Side-chain choices for a minibinder against a TfoX N-terminal domain

The chemical problem at this site on the TfoX N-terminal domain-containing protein is that a greasy surface, rich in methionine and phenylalanine, lies among lysines, arginines and acidic residues. A binder has to cover the nonpolar parts without stranding those charges away from water.

Target sequence: MAYDNFLADRIRLCLKEKHISFEEKKMMGGLCFMVEDKMCVGVVKDNLMARIDPDIYDKALQKKGCREMDFTGRPMKGFVFVEPEGIDLDQDLNYWIQLCLKYNPKAKSSKKKQP

Starting binder, 86 residues: QPPHVSDKRAEELALRFFDAVLKLDDKAARSAFEAMKREGVSSEQFRAAALEQGNQEALFLGLFIAIRMGPEAKDIGRVLYEVIFQ

The predicted pose of the binder on its target:
């Protein structure tokens, strides 16, 4: 149950070209890219996992290859999976990464409060 | 209904889960999850432990793990999502 290393490399290149500092966390065969200590994008098998603005969630679901992350039995607004057909072209991958980076400053920090 | 565990025991199991998550230890995380499920840790007990978690990376990586584990982890996934986003 490994994540797609080629997709991960494409994400690394995209973030580096944008001069974005990030950390990678590998767990359960998936990969999570942390930006400013917040989850930004991930790789689950061959899918992109994207954290985007909940306000554009319904519009994002209309894009090719984008689907809900509904494993809790309810929509998790702001989280989508994008299948390979939606990220095959570098410009399509860049589109999703830019949406994630745009939302990232608004997202709640993984560090809530310091004691 | 599953046996009720004390709040102390529920906290111990939840801390085991978050510690495994922070160490990126898949086997320990799965083991802790199965222990919480087996011993009947409630969503409210897990929520209490999640709210007290000082390392927010543990909360987010825990949610990522729950997503990867699938439907059996939907309750802890929902709690983590709510704690992170509400």
């Amino acid at each position: 149950m490994a994540y797609d290393n080629f997709l991960a490399d494409r994400i690394r290149l995209c973030l580096k070209e944008k001069h974005i500092s990030f950390e990678e966390k590998k767990m359960m065969g998936g990969l999570c890219f942390m930006v400013e200590d917040k989850m930004c994008v991930g790789v689950v098998k061959d899918n992109l996992m994207a954290r985007i603005d909940p306000d554009i969630y319904d519009k994002a679901l209309q894009k090719k290859g984008c689907r809900e992350m509904d494993f809790t039995g309810r929509p998790m607004k702001g989280f989508v999976f994008v299948e390979p057909e939606g990220i095959d072209l570098d410009q399509d991958l860049n589109y999703w990464i830019q949406l994630c980076l745009k939302y990232n400053p608004k997202a709640k920090s993984s560090k809530k409060k310091q004691p | 209904q599953p046996p009720h565990v004390s709040d102390k025991r529920a906290e111990e199991l939840a801390l085991r889960f978050f510690d495994a998550v922070l160490k990126l230890d898949d086997k320990a995380a799965r083991s802790a999850f199965e222990a919480m499920k087996r011993e009947g840790v409630s969503s409210e007990q897990f929520r209490a432990a999640a709210l007290e978690q000082g390392n927010q990376e543990a909360l987010f990586l825990g949610l990522f793990i729950a997503i990867r584990m699938g439907p059996e982890a939907k309750d802890i996934g929902r709690v983590l999502y709510e704690v992170i986003f509400q």

The binder lays helix 4 across the target's strands and adjoining loops, while helix 5 meets the stretch from target T72 to F79. Binder L24 and D26 sit against the region of target M27 and M28. Every structure and outcome here is computed, and no binding has been measured. Each round makes one substitution in the template, meaning the best design so far.

Round 1. For F85→M, in helix 5, the predicted result is a large gain in binding over the starting template. The phenylalanine rests on target F79, whereas the methionine reaches target P54, and binder L61, F64 and R78 pick up contacts as well. A flexible side chain here may let both helices settle more closely onto the target. M85 is carried forward.

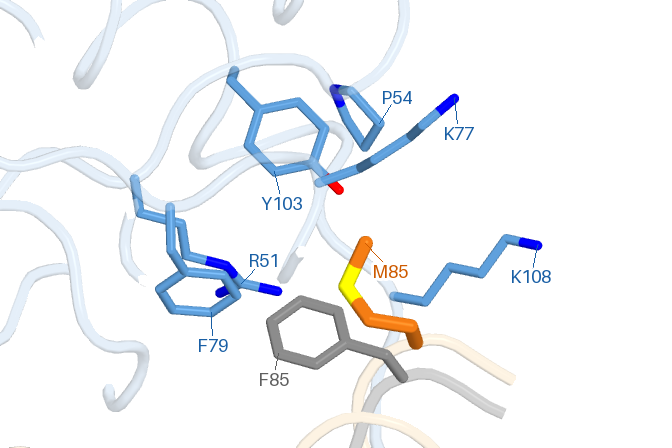
F85→M near target R51, P54 and F79, with the old side chain in gray, the new one in orange and target residues in blue. These views use one predicted model apiece and draw its polar contacts as dashes; a bond that most other predictions lack is treated as absent in the text.

Round 2. The verdict on I67→V, in helix 4, is a binder predicted to be equivalent. Valine keeps isoleucine's contacts with target M69 and F71 and adds F81, while binder R78 loses hydrogen bonds and L61 leaves target M34. Either branched side chain appears to suit this nonpolar patch. The template keeps I67.

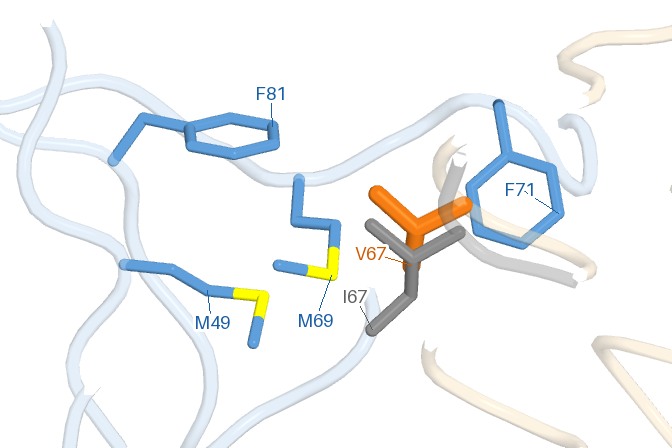
I67→V with target M49, M69, F71 and F81.

Round 3. The I84→S variant, changed in helix 5, is modelled as a weaker binder than the template. Isoleucine only grazes target R51, K108 and S109, and serine only K108. However, binder M85 loses target P54 and binder I67 loses target M69, so I84 may matter by holding other residues in place. It stays.

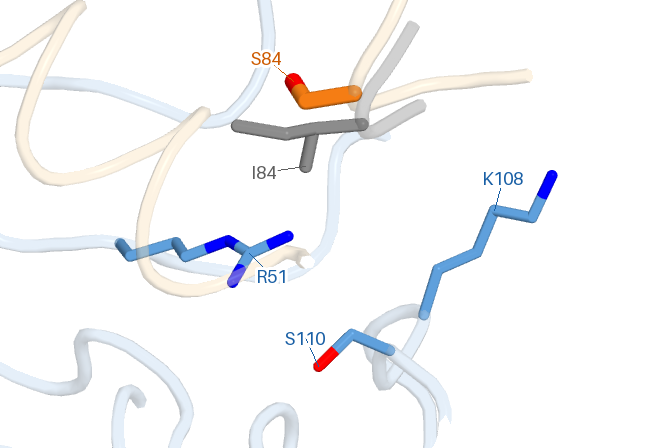
I84→S beside target R51, K108 and S110.

Round 4. With L63→F, in helix 4, the binder seems in the prediction to hold on about as strongly as the template. Leucine touches target M76 and F79, and the ring extends this to M39, M69 and F71. Touching more of the surface brings no evident benefit here, and L63 is retained.

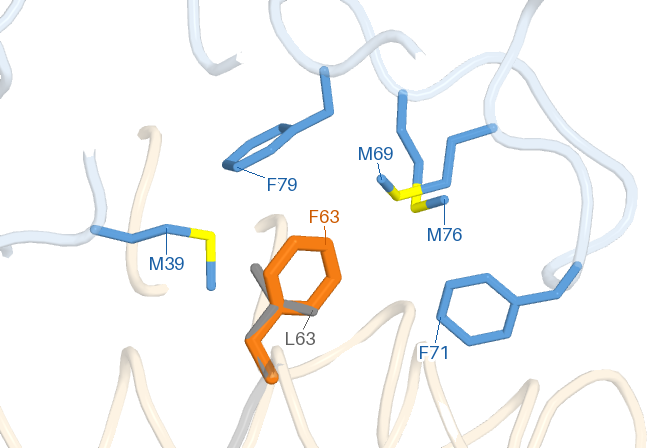
L63→F among target M39, M69, F71, M76 and F79.

Round 5. Testing F64→R, in helix 4, gives a large loss in predicted binding. Phenylalanine sits in a nonpolar bed formed by target M27, G30, L31, C32, M39, V44 and M49. The arginine variant cannot be placed reliably, so its contacts are unknown. The likely cost is trading a well-packed ring for a charge that is hard to bury, and F64 remains.

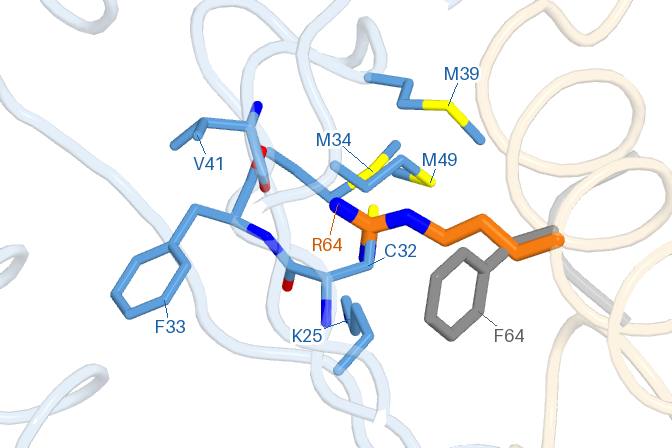
F64→R, with the variant laid onto the earlier design's pose, near target C32, M34, M39 and M49.

Round 6. R78→E, in helix 5, is judged by the prediction to be a severely impaired binder. Arginine lies along target T72 and R74, hydrogen bonding to T72 and to the backbone of R74 and P75. Glutamate exchanges all this for a salt bridge with R74. The packing and hydrogen bonds seem worth more than turning a charge repulsion into an attraction, so R78 stays.

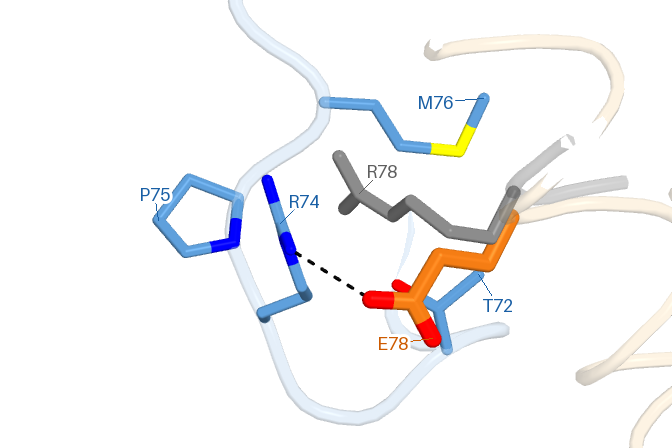
R78→E beside target T72, R74, P75 and M76.

Round 7. The R78→T variant is a weaker binder than the template, as computed. Threonine still touches target T72 but gives up the hydrogen bonds and the contact with R74. It is probably too short to follow this target loop, and removing the positive charge does not compensate. The template is unchanged.

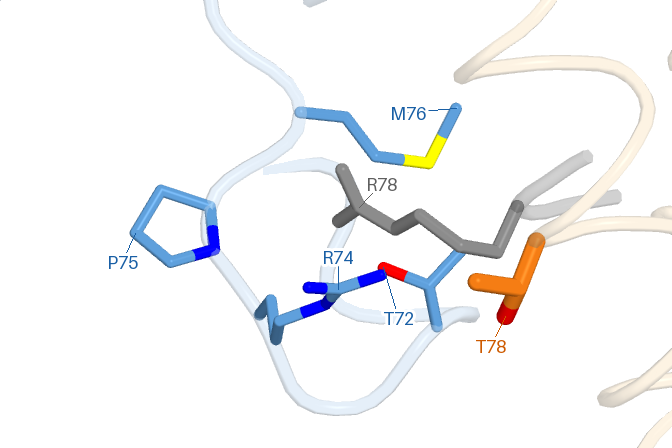
R78→T with target T72, R74, P75 and M76.

Round 8. L24→Y, in a binder loop, appears in the model to bind less strongly than the template. Tyrosine keeps leucine's packing against target K25 and M27 and even adds a hydrogen bond to K25. The contacts do not explain the loss, and L24 is kept.

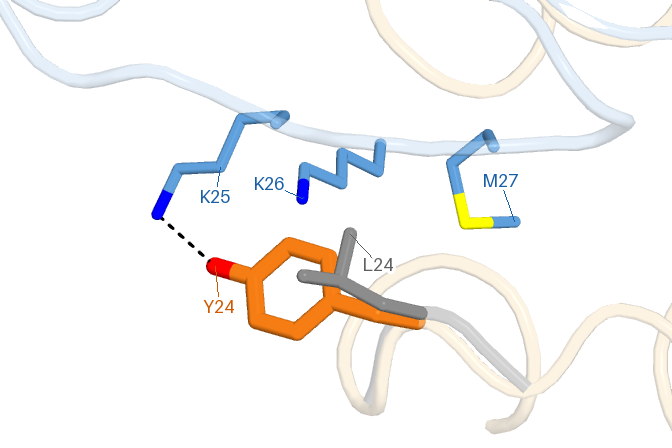
L24→Y next to target K25, K26 and M27.

Round 9. For D25→F, in the same loop, computed binding falls far below the template's. Aspartate makes only glancing contact with target M27, and the variant has no dependable bound arrangement. Direct contacts offer little explanation, though aspartates often stabilize turns and helix starts, and this one comes just before helix 2. D25 remains.

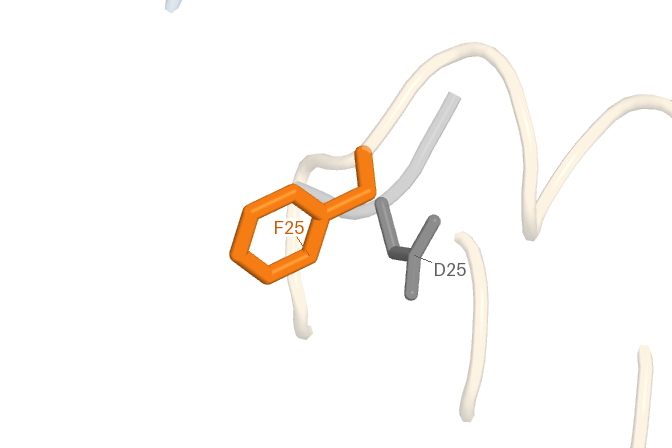
D25→F, with the variant laid onto the earlier design's pose and no target residue close enough to be drawn.

Round 10. The predicted verdict for K74→N, in helix 5, is an impaired binder. Lysine leans on target T72. Asparagine does too, and also touches F71 and hydrogen bonds to its backbone. Meanwhile, binder L61, F64 and A66 lose their contacts with target M34, M39 and F71, respectively, suggesting that the local gain disturbs the seating of helix 4. K74 stays.

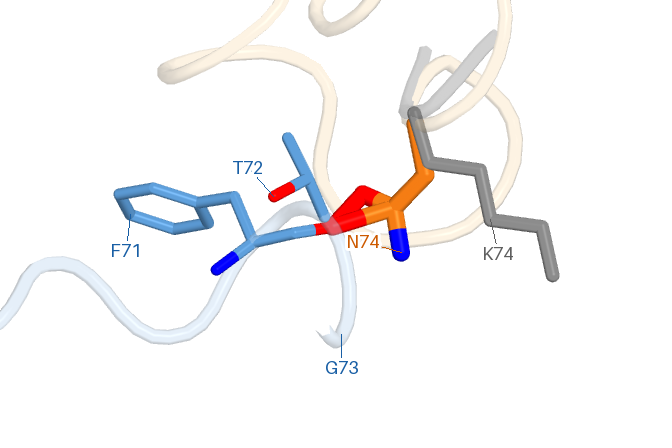
K74→N beside target F71, T72 and G73.

Round 11. The F60→W variant, changed in helix 4, is essentially no different from the template in predicted binding. Both rings lie against target K38, M39 and R51. Tryptophan also reaches F79, while binder F64 loses target V44 and R78 loses a backbone hydrogen bond. These changes may cancel, and the template keeps F60.

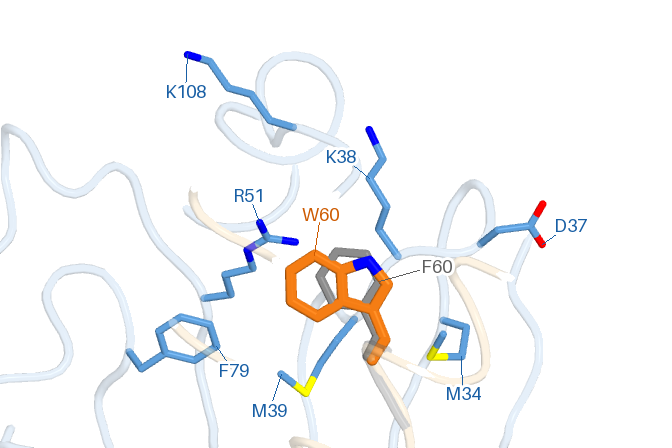
F60→W among target K38, M39, R51 and F79.

Round 12. It seems from the model that I65→A, in helix 4, binds more strongly than the template. Alanine touches target M27 and M28 just as isoleucine does, and binder V21 now reaches M27, although L61 leaves target M34. A smaller side chain plausibly gives the methionines room to nestle into the binder. A65 joins M85 in the template.

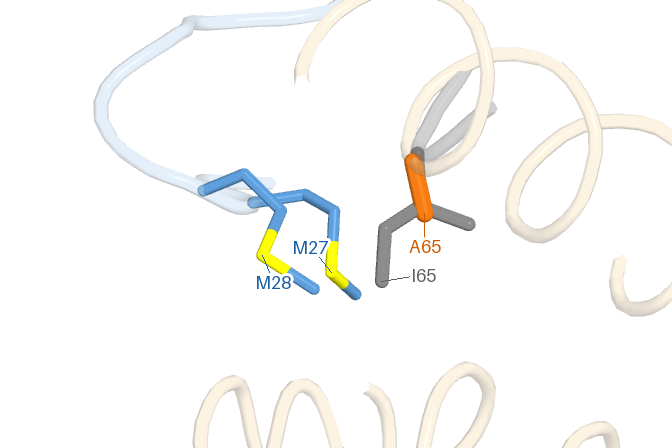
I65→A against target M27 and M28.

Round 13. With F60→D, the result is a gain in predicted binding over the updated template. Where the ring simply rests against target K38, M39 and R51, aspartate forms a salt bridge with R51 and a hydrogen bond to the backbone of M39, whose packing contact it keeps. Since a larger ring makes little difference, this spot seems to reward polar pairing more than bulk. D60 is carried forward.

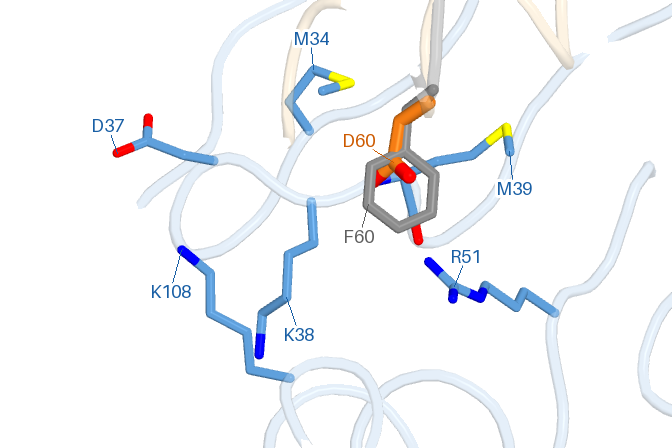
F60→D among target D37, K38, M39 and R51.

Round 14. R30→L, in helix 2, comes out of the prediction as an equivalent binder. Both side chains merely brush target M28, which probably leaves little to gain from making the position nonpolar. Binder L63 regains target M76 without an evident benefit, and R30 stays.

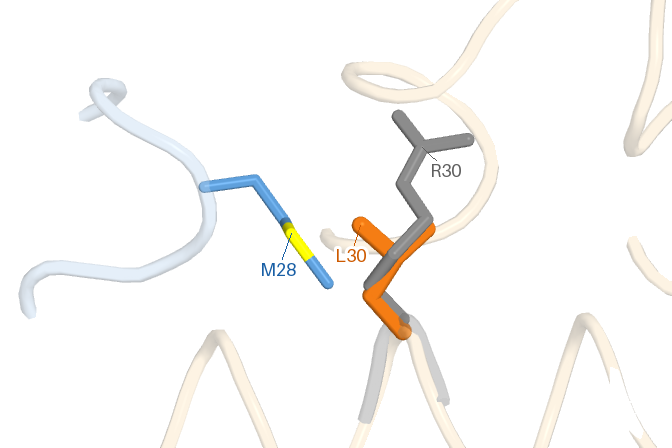
R30→L near target M28.

Round 15. The R78→Q variant is on a par with the template in modelled binding. Glutamine preserves the packing on target T72 and R74, and a hydrogen bond to T72 replaces arginine's bond to the P75 backbone. Glutamate and threonine, tried on an earlier template, lack this combination, so reach and hydrogen bond donation may matter more than positive charge. R78 is retained.

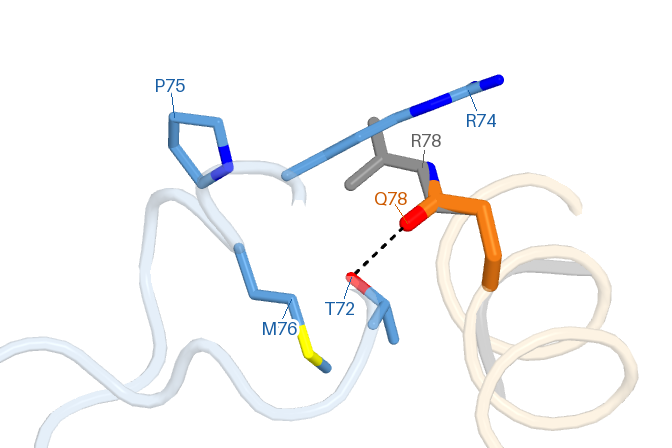
R78→Q alongside target T72, R74, P75 and M76.

Round 16. K74→S is expected to bind about as strongly as the template. Serine replaces lysine's packing on target T72 with hydrogen bonds to the backbone of F71 and T72. Unlike asparagine, it costs helix 4 no contacts, which may explain the different outcome, although the templates also differ. K74 is kept.

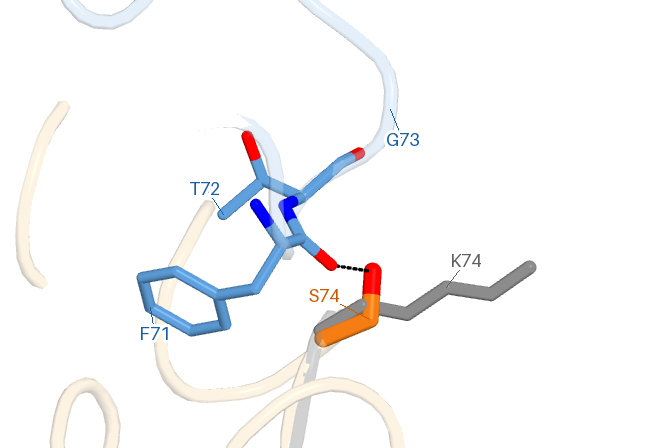
K74→S beside target F71, T72 and G73.

The best design overall is the template from round 13, which carries F60→D, I65→A and F85→M. It is predicted to bind far better than the start, with a confidently modelled interface.

Final sequence: QPPHVSDKRAEELALRFFDAVLKLDDKAARSAFEAMKREGVSSEQFRAAALEQGNQEALDLGLFAAIRMGPEAKDIGRVLYEVIMQ

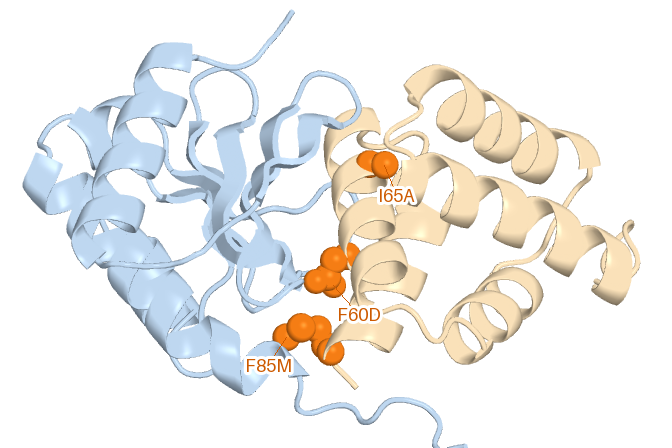
The whole final complex, with the target in pale blue, the binder in pale orange and the side chains that differ from the start as orange spheres.

For this target, the predictions favor a nonpolar center on helix 4 with well-placed polar groups around it. Binder F64 appears to be the anchor, while position 63 accepts leucine or phenylalanine and position 67 isoleucine or valine. Position 65 does better with a small alanine against target M27 and M28, and position 60 with an aspartate that pairs with target R51 and the M39 backbone.

On helix 5, they favor methionine at 85, isoleucine over serine at 84, and a long hydrogen bond donor, arginine or glutamine, at 78. Lysine or serine serves at 74, where asparagine fares worse. The binder loop is best left with L24 and D25, since the aromatic replacements tried there lower predicted binding. The other things to avoid are a charged side chain in place of F64 and a salt bridge at 78 bought at the cost of packing and hydrogen bonds.